The target is an RNA polymerase sigma-70 region 4 domain-containing protein from Eubacterium, possibly just one domain of it: MDTKKMFEEYWNNKAKIVLCENLIENRKMDMLPSMTQTLSHAPKGKGNESGVERSVIDRMEDDLIISYTNTMEKAKASITAVDKLLKVLNPKARGIVEERYIEKGTVEEIAEKFDLSVSTVNRTIKNTFETLDRISQYIV

The starting design is a 63-residue minibinder: MRRRRRRRRITRSLARGLEAVAEELIADLRKISKDPAAAERLERKYRRIVRSLIALIEEEAER

Structure prediction before any mutation:
């Protein structure tokens, strides 16, 4: 398992969840989001669309949302796995990896915060993911 | 101002993620679409939603 990639994709996976939740909520409301409603638009069920045309659009959106629900569940699982992997790390390694990948600190900022050299921060991160790659099958 | 710079980095990561996921969504839509006009309408809707989400995230980061 490539645990470093899972950490690198953390915010991308958060974004997948946010977008999918918004698309699902938009579908539930029978109408476009309020921003689109304000723009006064292609409202569902208006007399200007044929029933066939609206049915095609609804079916396409439903098919896509089903696909995106699966993507969202995978994104949630990946985020959960990152959280589990963090919990098995000693406090120093956990703090460094959290600062790098969750808090988006630079290596230089982390080195200053933890009173370490940049070389030591980089080595700690590398060793941490090598360890996580070996043990992840027993944790995730 | 390290905290402000980090908040901006997180915001950019999330905005880039939203854009990337939106492009995946649109590519998937184009792949399955049997009706180009309907697909184009959904693409415009989804791009609008993503722009609004990014604007909200960026606005919150500036507070």
């Amino acid at each position: 398992m490539d645990t470093k990639k899972m950490f690198e994709e953390y915010w991308n996976n958060k974004a997948k969840i946010v977008l999918c939740e918004n698309l699902i909520e938009n579908r539930k409301m029978d109408m476009l989001p309020s921003m689109t409603q304000t723009l006064s638009h292609a409202p569902k069920g208006k007399g200007n669309e044929s029933g066939v045309e609206r049915s095609v659009i609804d079916r396409m959106e439903d098919d896509l949302i089903i696909s995106y629900t699966n993507t969202m569940e995978k994104a949630k699982a990946s985020i959960t796995a990152v959280d589990k992997l963090l919990k098995v790390l000693n406090p120093k390694a956990r703090g460094i990896v959290e600062e790098r990948y969750i808090e988006k600190g630079t290596v230089e900022e982390i080195a200053e915060k933890f009173d370490l050299s940049v070389s030591t921060v980089n080595r700690t991160i590398k060793n941490t993911f090598e360890t996580l790659d070996r043990i992840s099958q027993y944790i995730v | 101002m390290r905290r402000r710079r980090r908040r901006r980095r997180i915001t950019r990561s999330l905005a880039r993620g939203l854009e990337a996921v939106a492009e995946e969504l649109i590519a998937d839509l184009r792949k399955i679409s049997k009706d180009p006009a309907a697909a184009e309408r959904l693409e415009r809707k989804y791009r609008r939603i993503v722009r609004s989400l990014i604007a909200l995230i960026e606005e919150e980061a500036e507070r």

The binder lays two helices across a mostly helical site. Its first helix runs from the target's acidic E99, E103 and E109, past W11, to a nonpolar stretch around A15 and L19. Its second helix covers the target's L19, L23, I57, M60 and L64, with salt bridges along the edge.

All structures and binding outcomes here are predictions from modeling, not measurements. Each trial makes one or more swaps in the template, the best design so far, and is compared with it.

## Trial 1: L18R+A38L

L18R+A38L is predicted to destabilize the complex severely. In the template, L18 rests on the target's A15 and L19, while A38 only grazes V56, I57 and M60. The variant has no reliable modeled pose, so its contacts cannot be read. A charge forced onto a nonpolar patch is a plausible cause, but the swaps are not tested separately.

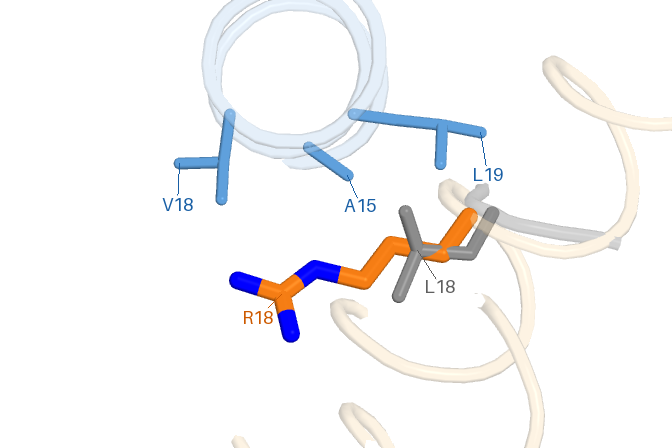
L18R beside target A15, V18 and L19, with the old side chain gray, the new one orange and the target's residues blue. Only one of the repeated predictions is pictured each time, with dashes for its possible hydrogen bonds; only those that persist from model to model count as bonds in the text.

## Trial 2: R41N

R41N is predicted to be tolerated, with no real gain. The arginine, on the second helix, forms salt bridges with the target's E49 and E53 and leans on I57. The shorter, neutral asparagine makes no lasting contact, while binder L29 picks up target M60. These salt bridges appear dispensable, perhaps because water competes for them. The template stays.

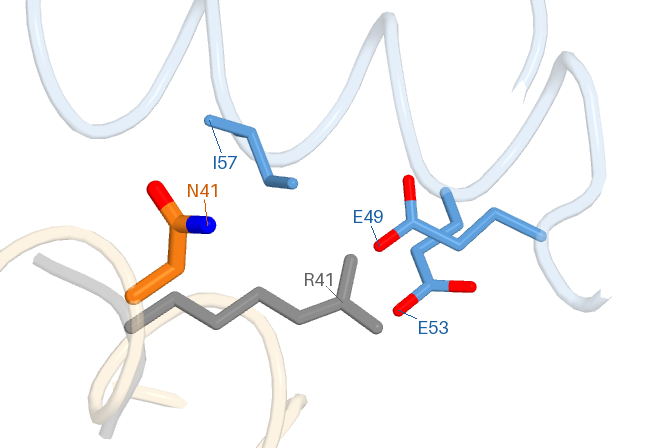
R41N with target E49, E53 and I57.

## Trial 3: L42E

With L42E, the design is expected to be a much weaker binder. L42 packs against the target's I57, M60 and E61. Glutamate instead pairs with target R27 and touches L64, but sits near the like charge of D30. The binder also loses contacts with target V56 and Y68. A new salt bridge seems a poor exchange for a well-seated hydrophobic side chain.

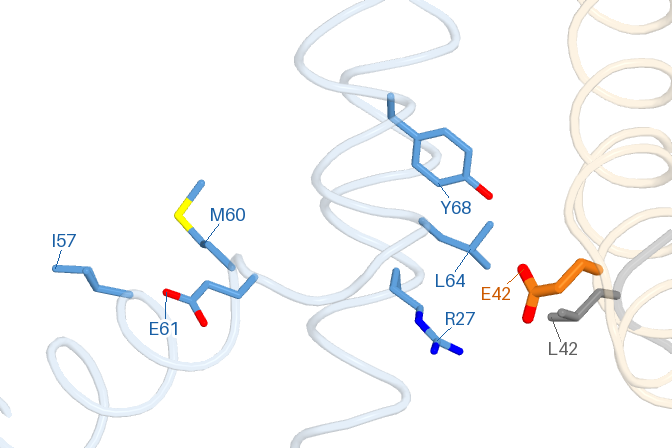
L42E among target R27, I57, M60, E61, L64 and Y68.

## Trial 4: S13A

S13A is predicted to stabilize the complex. Serine, on the first helix, touches the target's W11. Alanine keeps that contact and adds K104, and neighboring binder L14 now reaches W11 too. A methyl group probably suits the aromatic ring better than a hydroxyl, and alanine also favors a helix. This becomes the template.

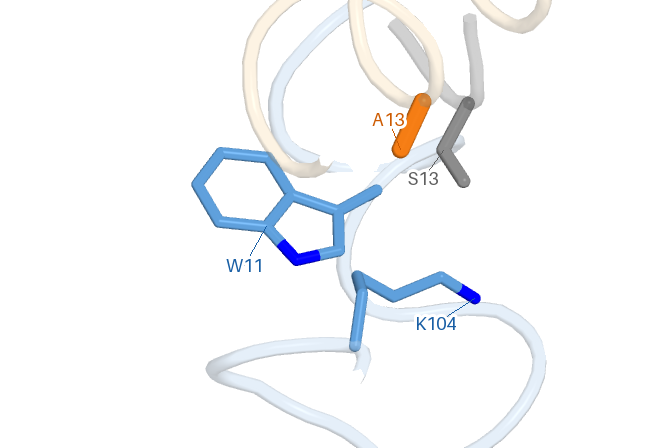
S13A next to target W11 and K104.

## Trial 5: Y46V

Y46V is expected to leave binding about the same. Both tyrosine and valine pack against the target's L23 from the second helix. Elsewhere, binder K45 gains packing with target N26, and binder L14 slips off W11. A small nonpolar group seems sufficient here, but the swap is not kept.

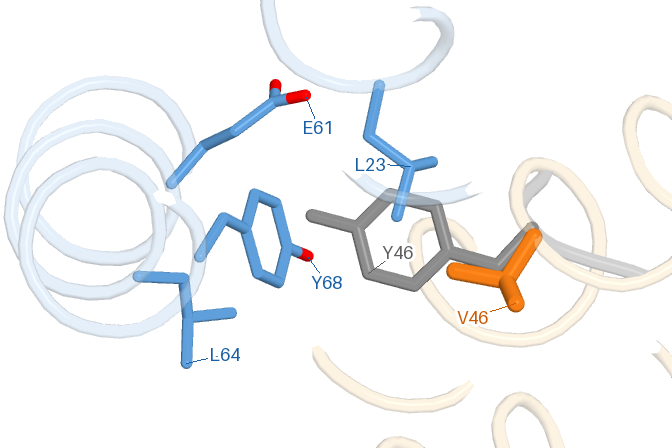
Y46V with target L23, E61, L64 and Y68.

## Trial 6: Y46E

Y46E is predicted to be damaging. Glutamate still touches the target's L23, and binder E24 gains a salt bridge with target K16, so the contacts alone do not explain the decline. Since valine is tolerated, the likely problem is a negative charge beside a leucine and near the target's acidic E61.

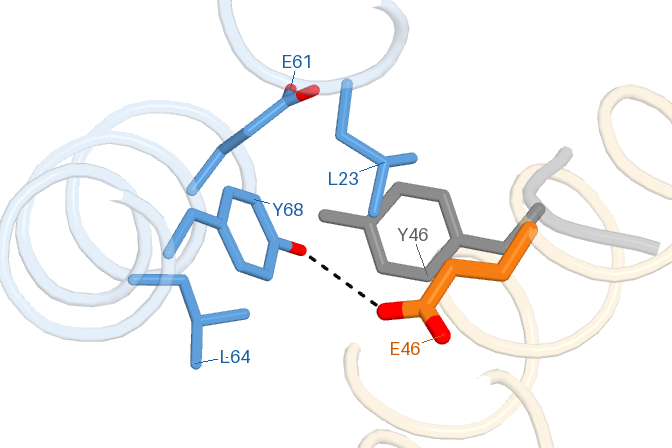
Y46E with target L23, E61, L64 and Y68.

## Trial 7: R48M

Predicted binding holds steady with R48M. Neither arginine nor methionine at this second-helix position keeps a contact with the target, which fits a change that matters little. The template keeps R48.

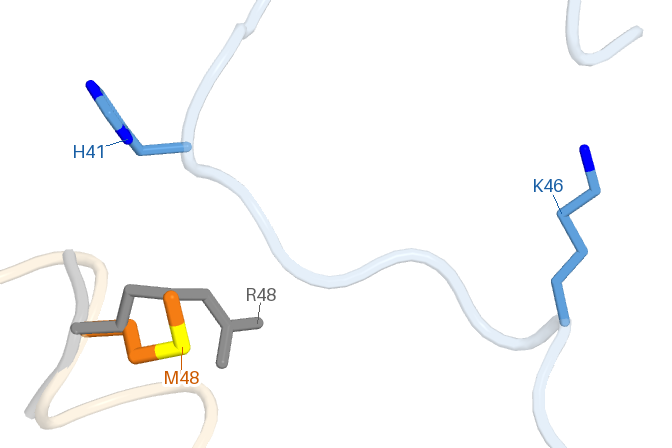
R48M, shown with target H41 and K46.

## Trial 8: L29A

L29A is predicted to be tolerated without improving anything. Leucine, late in the first helix, only brushes the target's M60 and L64, as does alanine. Binder I32 gains contact with target L64 while binder A38 loses I57, which looks like an even exchange. The swap is dropped.

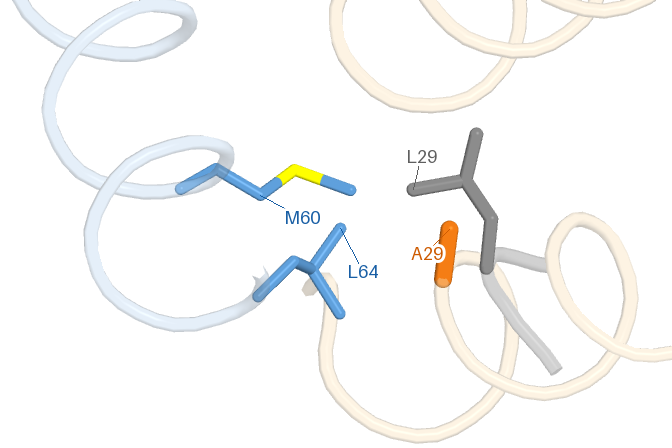
L29A near target M60 and L64.

## Trial 9: A13G+D35E

A13G+D35E is expected to give a far weaker binder. Glycine gives up alanine's packing against the target's W11 and K104 and merely skims N12. Binder L14 loses W11 as well. In the binder's loop, glutamate touches target V56 just as aspartate does. The lost packing and glycine's flexibility point toward position 13, although the paired swaps leave that unproven.

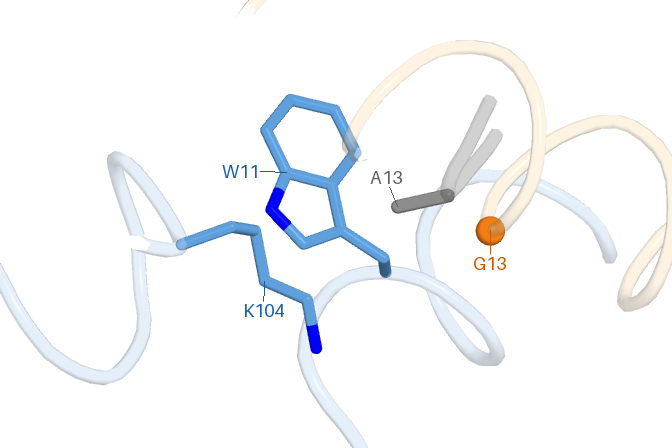
A13G beside target W11 and K104.

## Trial 10: I10R

I10R is predicted to be advantageous. Isoleucine, on the first helix, packs against the target's W11 and E103. Arginine keeps the W11 contact and forms a salt bridge with E103, while binder Y46 gains a hydrogen bond to target E61. A long side chain with a positive tip plausibly serves both the ring and the acid. The template now carries S13A+I10R.

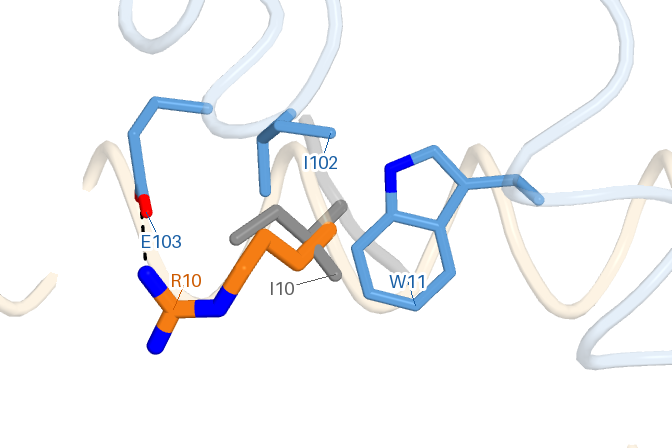
I10R with target W11, I102 and E103.

## Trial 11: Y46V

On the new template, Y46V is again predicted to be neutral. Tyrosine here packs against the target's L23, E61 and L64 and hydrogen-bonds to E61, whereas valine hardly reaches L23. Binder L53 gains target V18, and binder I49 loses L23. Tyrosine stays, though its extra contacts seem to be worth little.

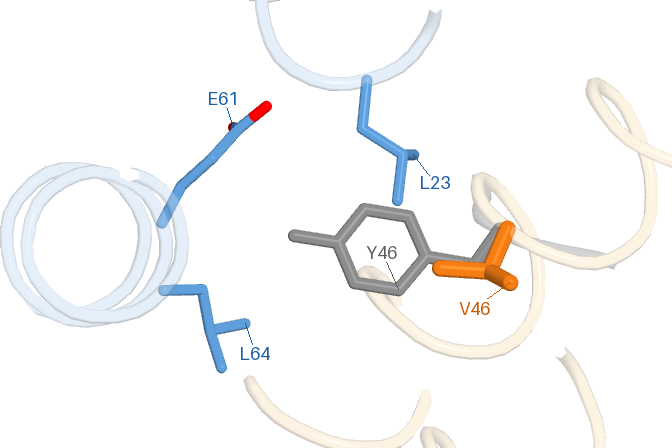
Y46V near target L23, E61 and L64.

## Trial 12: L25K

L25K is predicted to be tolerated. Leucine, on the first helix, lies against the target's L64 and Y68. Lysine keeps Y68 and hydrogen-bonds to T71, and binder Y46 shifts its hydrogen bond from target E61 to Y68. Lysine's carbon chain may stand in for leucine while its tip finds a polar partner. With no net gain, L25 remains.

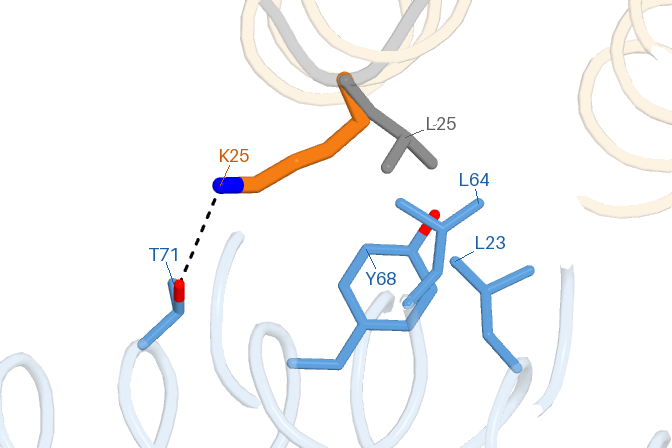
L25K with target L23, L64, Y68 and T71.

## Trial 13: I32T+L42F

A large loss of stability is predicted for I32T+L42F. I32 only grazes the target's L64, and threonine holds no contact. Phenylalanine loses all of L42's packing against target I57, M60 and E61, and binder A38 comes off I57. Together with L42E, this suggests that position 42 needs leucine's shape as well as its hydrophobicity, though I32T may contribute.

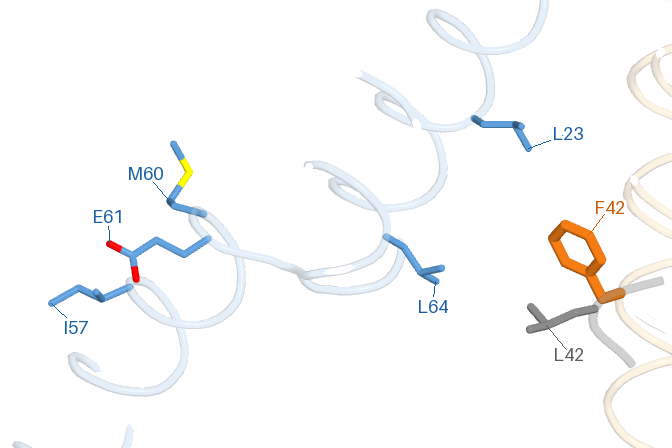
L42F with target L23, I57, M60, E61 and L64.

## Trial 14: A38F

A38F is expected to bind about as well as the template. Alanine, early in the second helix, touches the target's I57 and M60, and phenylalanine extends this to E61 and L64. However, binder L42 loses I57, L25 loses L64 and R41 loses its salt bridge to E49. The ring seems to take over surface its neighbors already cover, and it is not kept.

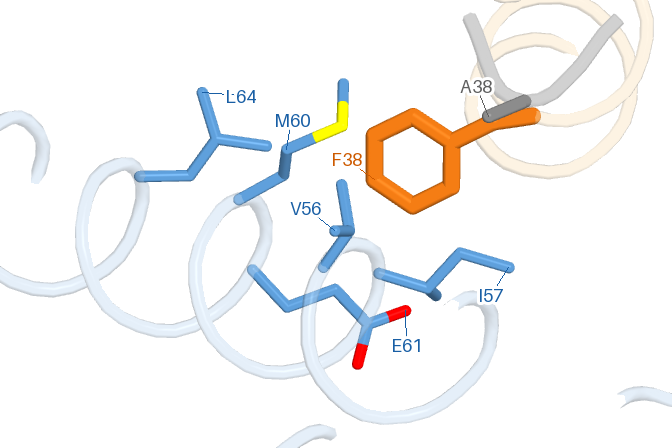
A38F against target V56, I57, M60, E61 and L64.

## Trial 15: G17W

G17W is predicted to be highly damaging. Glycine, on the first helix, lies just within reach of the target's N12 and A15. Tryptophan packs against W11 and N12, and farther along, binder L25 trades target L64 for L19. The added contacts do not account for the result, but so large a ring may keep the helix from settling close to the target.

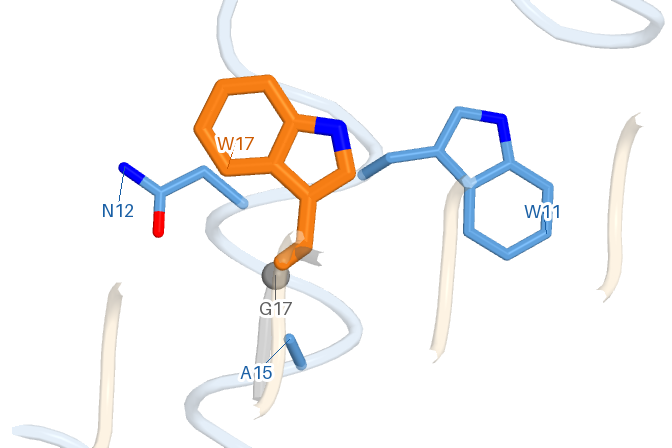
G17W near target W11, N12 and A15.

## Trial 16: L14Y+V50I

L14Y+V50I is predicted to destabilize the complex. Tyrosine touches the same target residues as leucine, W11, K14 and A15, and isoleucine adds L23 to valine's contact with L19. Binder R9 and R10 gain contacts around target I102 to K104, but binder L18 loses V18 and L25 loses L64. Extra bulk may disturb the fit, though neither swap can be singled out.

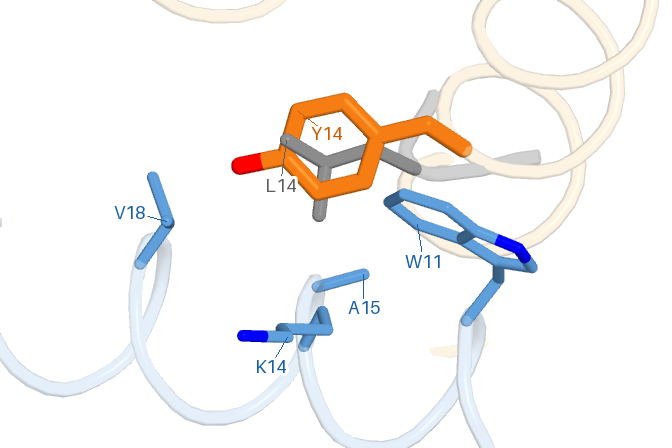
L14Y with target W11, K14, A15 and V18.

## Trial 17: L14E

L14E is expected to make a much weaker binder. Of leucine's partners on the target, W11, K14 and A15, glutamate retains only W11 and forms no salt bridge with the lysine. The first helix also loses contacts with target E109, V18 and L64. This spot apparently calls for nonpolar packing despite the positive charge nearby.

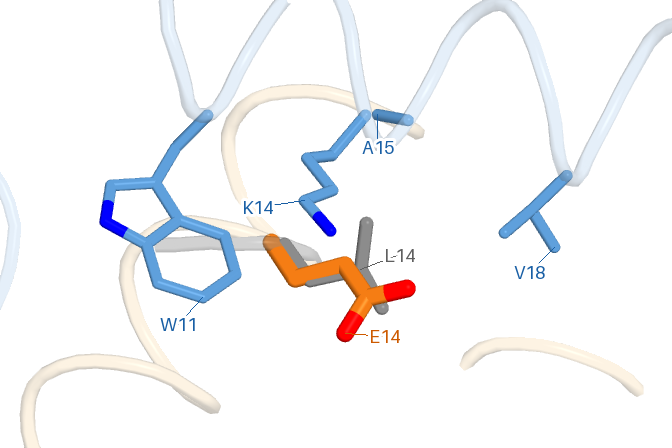
L14E with target W11, K14, A15 and V18.

## Trial 18: T11G+L18M

T11G+L18M is predicted to be advantageous. Binder position 11 has no lasting target contact as threonine or glycine, and methionine covers the same target residues as leucine: A15, V18 and L19. Binder E24 gains a salt bridge with target K16, L25 moves from L64 to L19, and I32 settles on L64. Flexible methionine may let the helix seat better, but the credit belongs to the pair. Both swaps are kept.

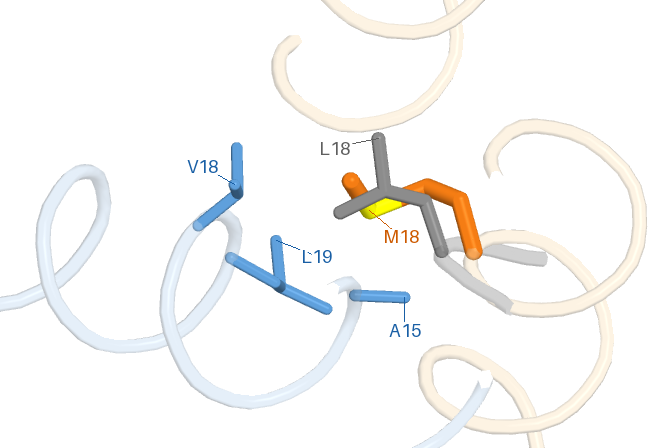
L18M against target A15, V18 and L19.

## What the target wants

The best design carries I10R+T11G+S13A+L18M: MRRRRRRRRRGRALARGMEAVAEELIADLRKISKDPAAAERLERKYRRIVRSLIALIEEEAER

Its modeled interface is confident, and it is expected to be a much stronger binder than the starting design.

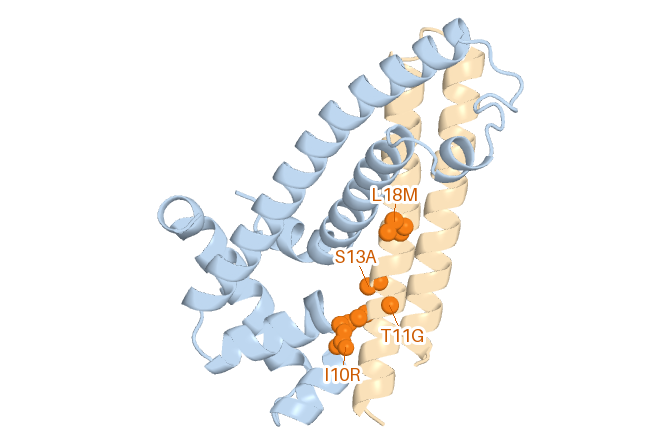
The final complex, with the target pale blue, the binder pale orange and the side chains that differ from the start as orange spheres.

The predictions favor a nonpolar core with charges at its edges. On the binder's first helix, that means arginine at 10 to span target W11 and E103, alanine at 13 against W11, leucine at 14, and methionine at 18 (tested together with G11) over A15, V18 and L19. Binder R5, R6 and R9 pair with the target's E99 and E109, though they are never varied. On the second helix, the predictions favor leucine at 42 against target I57, M60 and E61, and an uncharged residue at 46 beside L23.

Binder positions 25, 29, 38, 41 and 48 each accept a single swap with no predicted gain. The predictions argue against glutamate at 14, 42 or 46 and tryptophan at 17. Less certainly, because they come in paired swaps, they also disfavor glycine at 13, arginine at 18 and aromatic rings at 14 or 42.